A tryptophan projects from one helix of a bacterial DUF1376 domain-containing protein, beside a hydrophobic surface that extends to a short, accessible strand. This site is the target of a 66-residue minibinder. All structures and binding effects described here come from computation and have not been measured in the laboratory.

Target sequence: MAKTPHIDIWMPLLIGDFRRDTYDMSPECGWMYLQLLIALWQNDGQISSAEDDLANICRATRAQWDRNKMKLSRLFYVGQGFWMHNGVREQLERAKRVSEARRVAGKISSEKRWGKKPDLRVIK

Starting binder: MTLKEILKKLVSLTAKEAKKFIKENKDKIPKDDLSIVRTIAEFMEKNPPKVSIKVDDKFIYFKISN

Structure prediction before any mutation:
């Protein structure tokens, strides 16, 4: 599904999963991890696997990237030249289902109001 | 303090206040929670003011500007 204007702009992270993932990280590494997760959320679950692109996404120097990339890479998987993340993928799919459900519910509610007309024809 | 309570407190503060809070309360924060707590504070410092964070019972949420 293509992005829609009704997709929730709040990215959810499970506290327990994030605590587990960052347990052995420096604050720098954890901060870079968050930047990667946000980028995945913004790019429909896929980001470039090129190291220069990943460093830029993290807003990190190449030196910062090089010292943290081993810990970071073990939390992602690579498919077809992209980094992906199971947790972000699941939450994106859930958000799309919720967005579609809200669109359908809004349409049904609008149709009910339209179909329930006041009795304007009684007089005159 | 539970991890959820610590995170809710942190996200109500500025990044400087959050780092000060962690330093002053380090002994009251369980050691297993220190890494995630410091990670959030560092993120707040590096991503001012266009990123909003909120916390509920299960999730940390990040608001990403349009």

The binder's second strand pairs with the target backbone at Met11 and Leu13. Its third helix lies across target Phe18, Trp31 and Leu34, while binder Asp32 and Asp33 form salt bridges with target Arg19. Each round is compared with the template, the best design so far, which is initially the starting binder.

## Round 1: Lys58Asp

Binder Lys58, in the loop before the second strand, makes a backbone-to-backbone hydrogen bond with target Ile15. With aspartate here, the modelled interface is essentially unchanged, and the template stays. The bond persists, and its independence from the side chain probably explains why charge reversal is tolerated.

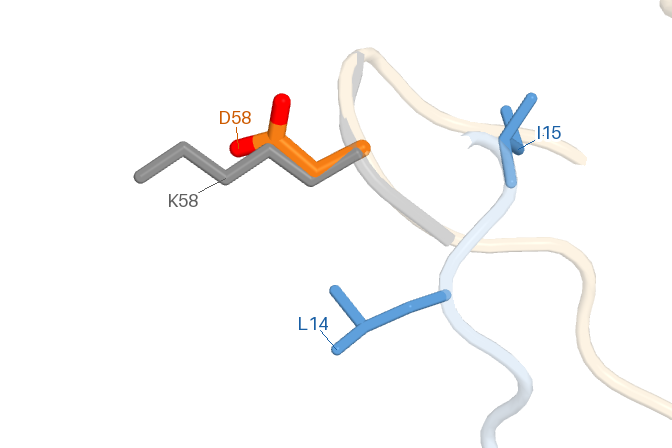
Lys58Asp beside target Leu14 and Ile15, with the old side chain in gray, the new one in orange and target residues in blue. The close-ups each come from a single predicted structure, whose polar contacts are dashed; the text follows the consensus of the predictions, so the two can differ.

## Round 2: Leu3Tyr/Thr39Asp/Ile60Thr

Leu3 in the binder's first helix touches target Ile15 and Arg19, and Thr39 in the third rests against Phe18 and Gly30. Binder Ile60 pairs with the target's Leu13 backbone and contacts Ile15. The variant underperforms severely in silico and is discarded. No reliable binding pose emerges. All three substitutions add polarity to largely nonpolar contacts, and burying aspartate could be especially costly, but their effects cannot be separated.

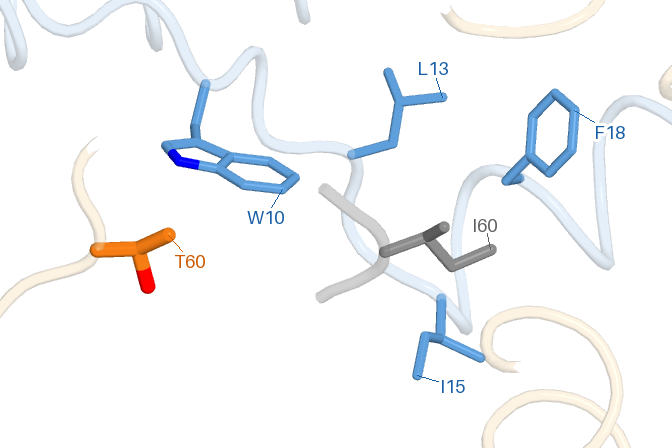
Ile60Thr, with the variant overlaid on the template's pose, near target Trp10, Leu13, Ile15 and Phe18.

## Round 3: Leu3Ser/Arg38Lys/Lys46Arg

Alongside Leu3, this round changes binder Arg38, which meets target Pro27, and Lys46, a loop residue lying against target Trp31. The result is expected to be a weaker binder, so the template stands. Lys38 and Arg46 preserve their predecessors' contacts, whereas Ser3 hydrogen-bonds to Arg19 and leaves Ile15. Lost hydrophobic packing is a plausible cause, though this round does not isolate it.

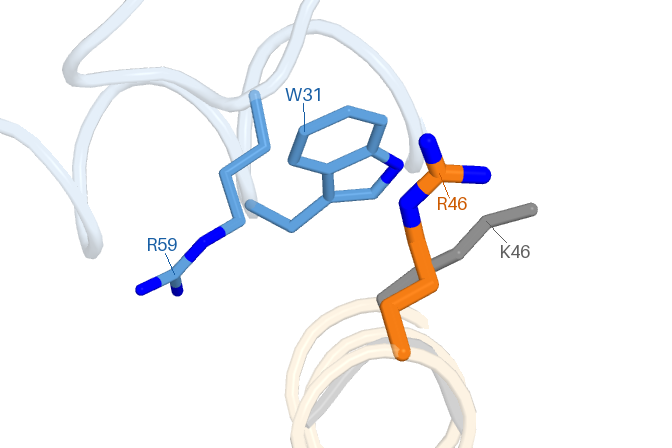
Lys46Arg near target Trp31 and Arg59.

## Round 4: Leu7Gln

Binder Leu7, a helical turn beyond Leu3, also leans on target Ile15. The modelled interface deteriorates, and leucine is retained. Gln7 finds no lasting partner on the target. Although binder Ile60 gains contact with Leu13, Leu3 loses Arg19, Thr39 loses Phe18, and Ser35 loses its hydrogen bond to the Met25 backbone. These scattered changes suggest that Leu7 helps position the binder's helices as well as covering Ile15.

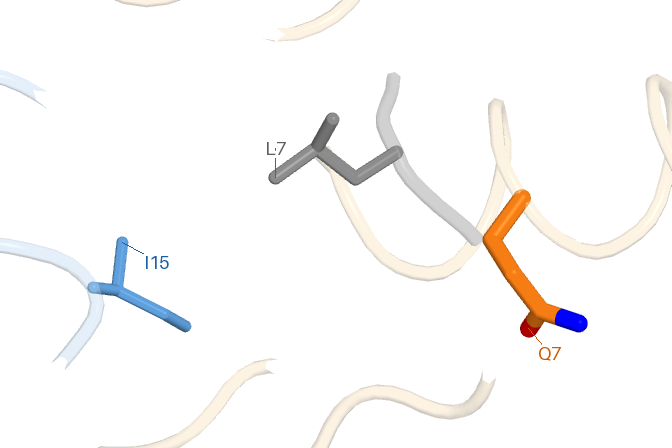
Leu7Gln beside target Ile15.

## Round 5: Arg38Met/Lys46Gly/Lys54Arg

Binder Arg38 and Lys46 contact target Pro27 and Trp31, respectively, and Lys54 in the first strand lies against target Trp10. This combination underperforms in silico and is dropped. Met38 and Arg54 keep the same partners, but Gly46 leaves Trp31 and only grazes Arg59. Binder Glu42 also loses Pro27, and Asn47 its hydrogen bond to Gln35. Glycine may uncover the tryptophan and loosen the loop, although the other substitutions could contribute.

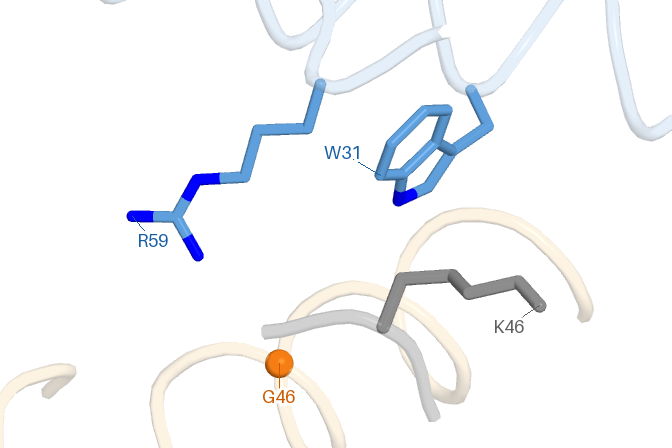
Lys46Gly near target Trp31 and Arg59.

## Round 6: Arg38Ser/Tyr61Phe/Ile64Glu

Arg38 at target Pro27 is changed along with two residues of the binder's second strand: Tyr61, against target Trp10 and Pro12, and Ile64, against Ile38. In silico performance is about level, leaving the template in place. Ser38 scarcely reaches Pro27, Phe61 keeps both partners, and Glu64 trades Ile38 for a hydrogen bond to Gln42. Binder Phe62 picks up the Ile38 contact. These positions appear permissive, though gains and losses may cancel.

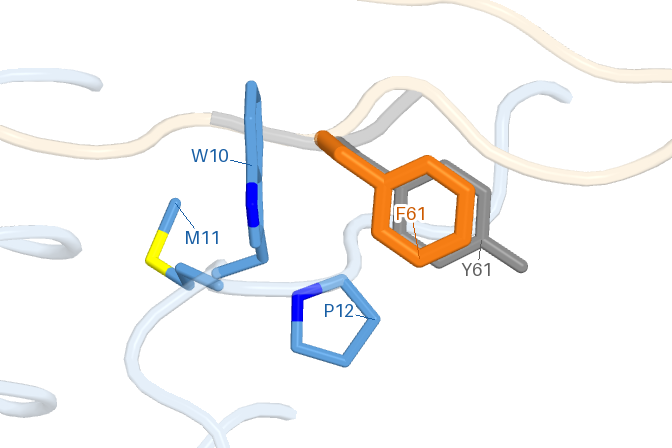
Tyr61Phe beside target Trp10, Met11 and Pro12.

## Round 7: Leu3Ser

Here binder Leu3, which touches target Ile15 and Arg19, is changed alone. A weaker binder is expected, and the substitution is not adopted. Ser3 leaves Ile15 and merely brushes Arg19. Serine is probably too short and polar to cover this patch, a loss that could account for round 3 as well.

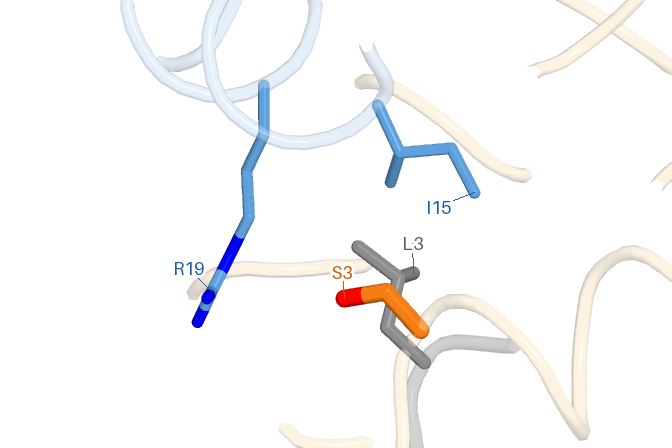
Leu3Ser near target Ile15 and Arg19.

## Round 8: Ile60Leu

Binder Ile60 hydrogen-bonds through its backbone to target Leu13 and sets its side chain against Ile15. The leucine variant outperforms in silico and becomes the template. Both interactions remain, so the contacts alone do not explain the gain. Leucine branches farther from the backbone and may fit this hydrophobic surface more comfortably.

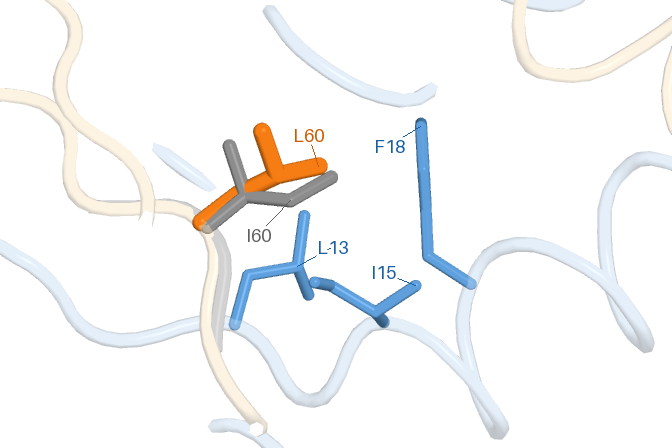
Ile60Leu among target Leu13, Ile15 and Phe18.

## Round 9: Ile36Gln

In the binder's third helix, Ile36 sits against target Phe18 and Arg19. Glutamine makes the modelled interface deteriorate and is not carried forward. It reaches the same partners, but may pay to shed water from its amide beside the phenyl ring without gaining a hydrogen bond to the target.

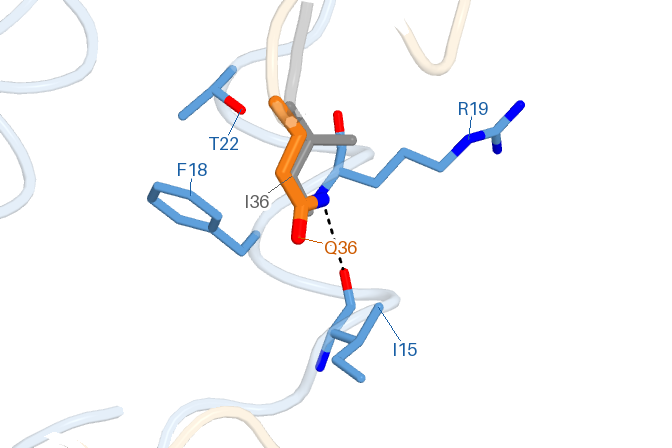
Ile36Gln near target Ile15, Phe18, Arg19 and Thr22.

## Round 10: Phe59Tyr

Binder Phe59 lies along Pro12, Leu13 and Leu14 of the target strand. Predicted binding is much the same with tyrosine, and the template keeps phenylalanine. The ring retains its contacts, and the added hydroxyl apparently neither helps nor obstructs.

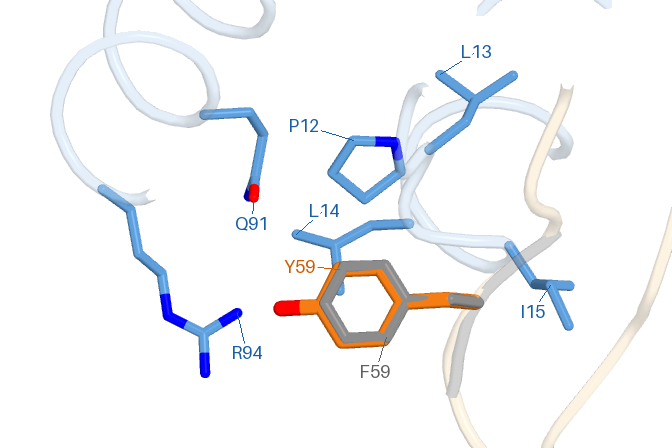
Phe59Tyr with target Pro12, Leu13, Leu14, Ile15, Gln91 and Arg94.

## Round 11: Ile36Ala/Lys46Gln/Lys58Glu

Binder Ile36 contacts target Phe18 and Arg19, Lys46 rests on Trp31, and Lys58 bonds to the Ile15 backbone. The variant is expected to be a stronger binder, and all three substitutions enter the template. Ala36 keeps only Phe18, while Gln46 and Glu58 preserve the earlier interactions. Binder Ile40 now reaches Phe18, and Leu60 shifts from Ile15 to Leu13 and Phe18.

A small nonpolar residue at position 36 may let its neighbours close around Phe18, which the larger, polar glutamine would not. Replacing two lysines may also suit a site containing Arg19 and Arg59. No substitution can be credited individually.

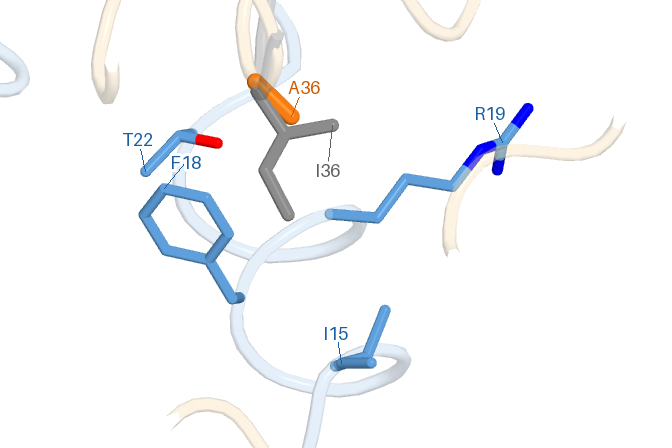
Ile36Ala near target Ile15, Phe18, Arg19 and Thr22.

## Round 12: Glu42Lys/Phe59Trp/Leu60Lys

Binder Glu42 touches target Pro27, Phe59 covers Pro12 through Leu14, and Leu60 contacts Leu13 and Phe18 while pairing with the target strand. A far weaker binder is expected, and the template is kept. The variant has no dependable pose. Lysine at position 60 would put a charge into hydrophobic packing, echoing the polar threonine of round 2, but the bulkier Trp59 and the charge reversal at position 42 may share responsibility.

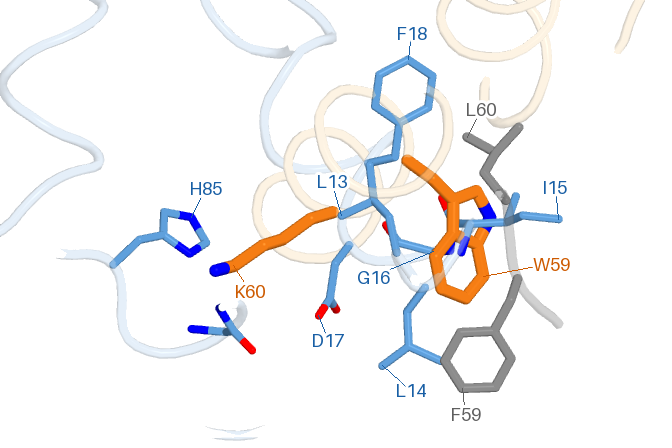
Leu60Lys and Phe59Trp, with the variant overlaid on the template's pose, near target Leu13, Leu14, Ile15 and Phe18.

## Round 13: Phe62Ala

From the binder's second strand, Phe62 bonds to the target's Met11 backbone and sets its ring among Met11, Leu13, Leu34 and Ile38. The modelled interface deteriorates sharply, so phenylalanine stays. Ala62 keeps the backbone bond, but its side chain touches only Ile38. Removing the ring probably leaves a cavity between the target's strand and helix that backbone pairing cannot make up for.

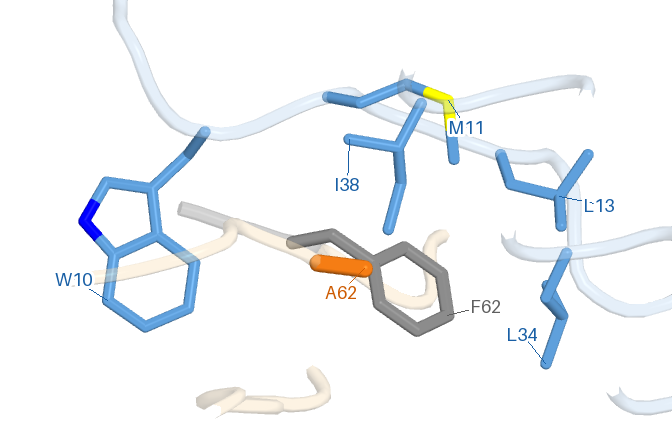
Phe62Ala among target Trp10, Met11, Leu13, Leu34 and Ile38.

## Round 14: Phe43Leu

Phe43, late in the binder's third helix, contacts target Trp31, Leu34, Gln35 and Ile38. With leucine, the modelled interface improves, and this variant becomes the template. Leu43 touches only Trp31 and Leu34, while binder Leu60 regains Ile15 and releases Leu13. The smaller hydrophobic side chain may let the helices settle together with less crowding, despite its narrower reach.

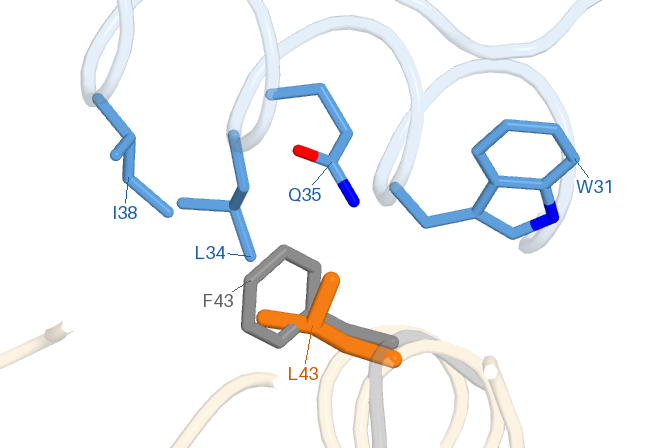
Phe43Leu beside target Trp31, Leu34, Gln35 and Ile38.

## Round 15: Ser65Asn

Binder Ser65 follows the second strand and makes no persistent contact with the target. The variant underperforms by a wide margin in silico and is set aside. Asn65 has no steady target partner either, so the contacts leave this result unexplained.

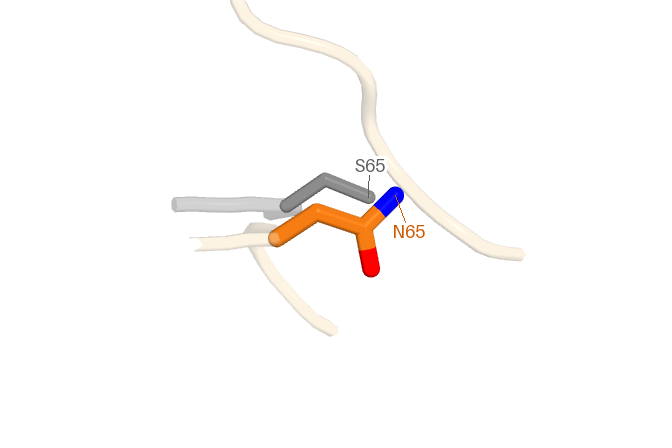
Ser65Asn, with no target residue close enough to be drawn.

## Round 16: Thr39Ser

In this template, binder Thr39 nestles among target Phe18, Gly30 and Leu34. Serine is expected to give a weaker binder, and threonine is retained. Ser39 touches only Gly30, although binder Leu43 gains Gln35 and Leu60 gains Leu13. Threonine's methyl group probably fills a small hydrophobic space next to the glycine.

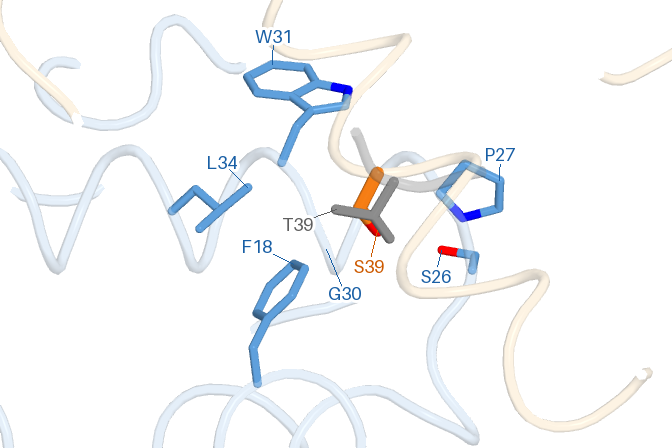
Thr39Ser among target Phe18, Pro27, Gly30, Trp31 and Leu34.

## Round 17: Glu5Asp/Thr39Ser/Ser52Thr

Binder Glu5, in the first helix, has no steady target contact. Thr39 meets target Phe18, Gly30 and Leu34, and Ser52 in the first strand touches Trp10. The modelled interface deteriorates greatly, and the template is unchanged. The shifts of round 16 recur, and binder Ile64 gains Gln42. Asp5 remains without a target partner and Thr52 keeps Trp10. The deficit exceeds that of Thr39Ser alone, implicating one or both added substitutions, though the contacts do not show why.

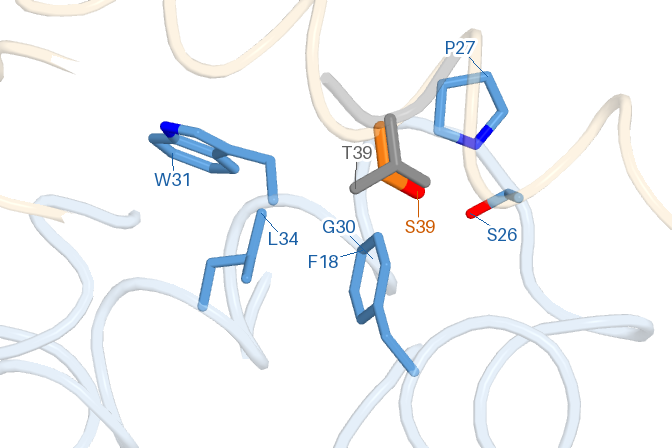
Thr39Ser, as part of the triple substitution, among target Phe18, Pro27, Gly30, Trp31 and Leu34.

## The resulting design

The best design is the round 14 template, Ile36Ala/Phe43Leu/Lys46Gln/Lys58Glu/Ile60Leu. It is expected to be a much stronger binder than the starting design, and its interface is predicted with confidence. In this model, binder Gln46 also hydrogen-bonds to target Gln35, and Glu58 touches Leu14.

Final binder: MTLKEILKKLVSLTAKEAKKFIKENKDKIPKDDLSAVRTIAELMEQNPPKVSIKVDDEFLYFKISN

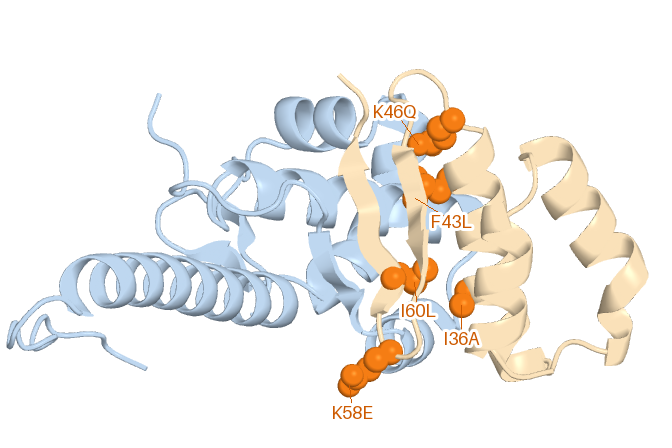
The whole final complex, with the target in pale blue, the binder in pale orange and side chains that differ from the start as orange spheres.

## What the target favors

The predictions favor a binder strand paired with the target backbone at Met11, Leu13 and Ile15, supported by well-fitted hydrophobic side chains. On the binder, these are a large ring at position 62 between target Met11, Leu13, Leu34 and Ile38, leucine at 60 against Ile15 and Phe18, and leucines at 3 and 7 over Ile15. The third helix does best with threonine at 39 beside target Gly30 and leucine rather than phenylalanine at 43 against Trp31 and Leu34. Alanine at 36 and glutamine at 46 are favored as part of a combination with Glu58. The salt bridges to target Arg19 persist in the final model but are untested by substitution.

Binder position 58 tolerates either charge, and positions 59 and 61 appear to accept phenylalanine or tyrosine. The predictions argue against polar replacements at 3, 7 and 36, smaller side chains at 39 and 62, and asparagine at 65. On the less direct evidence of combined substitutions, they also disfavor aspartate at 39, glycine at 46, and polar or charged residues at 60.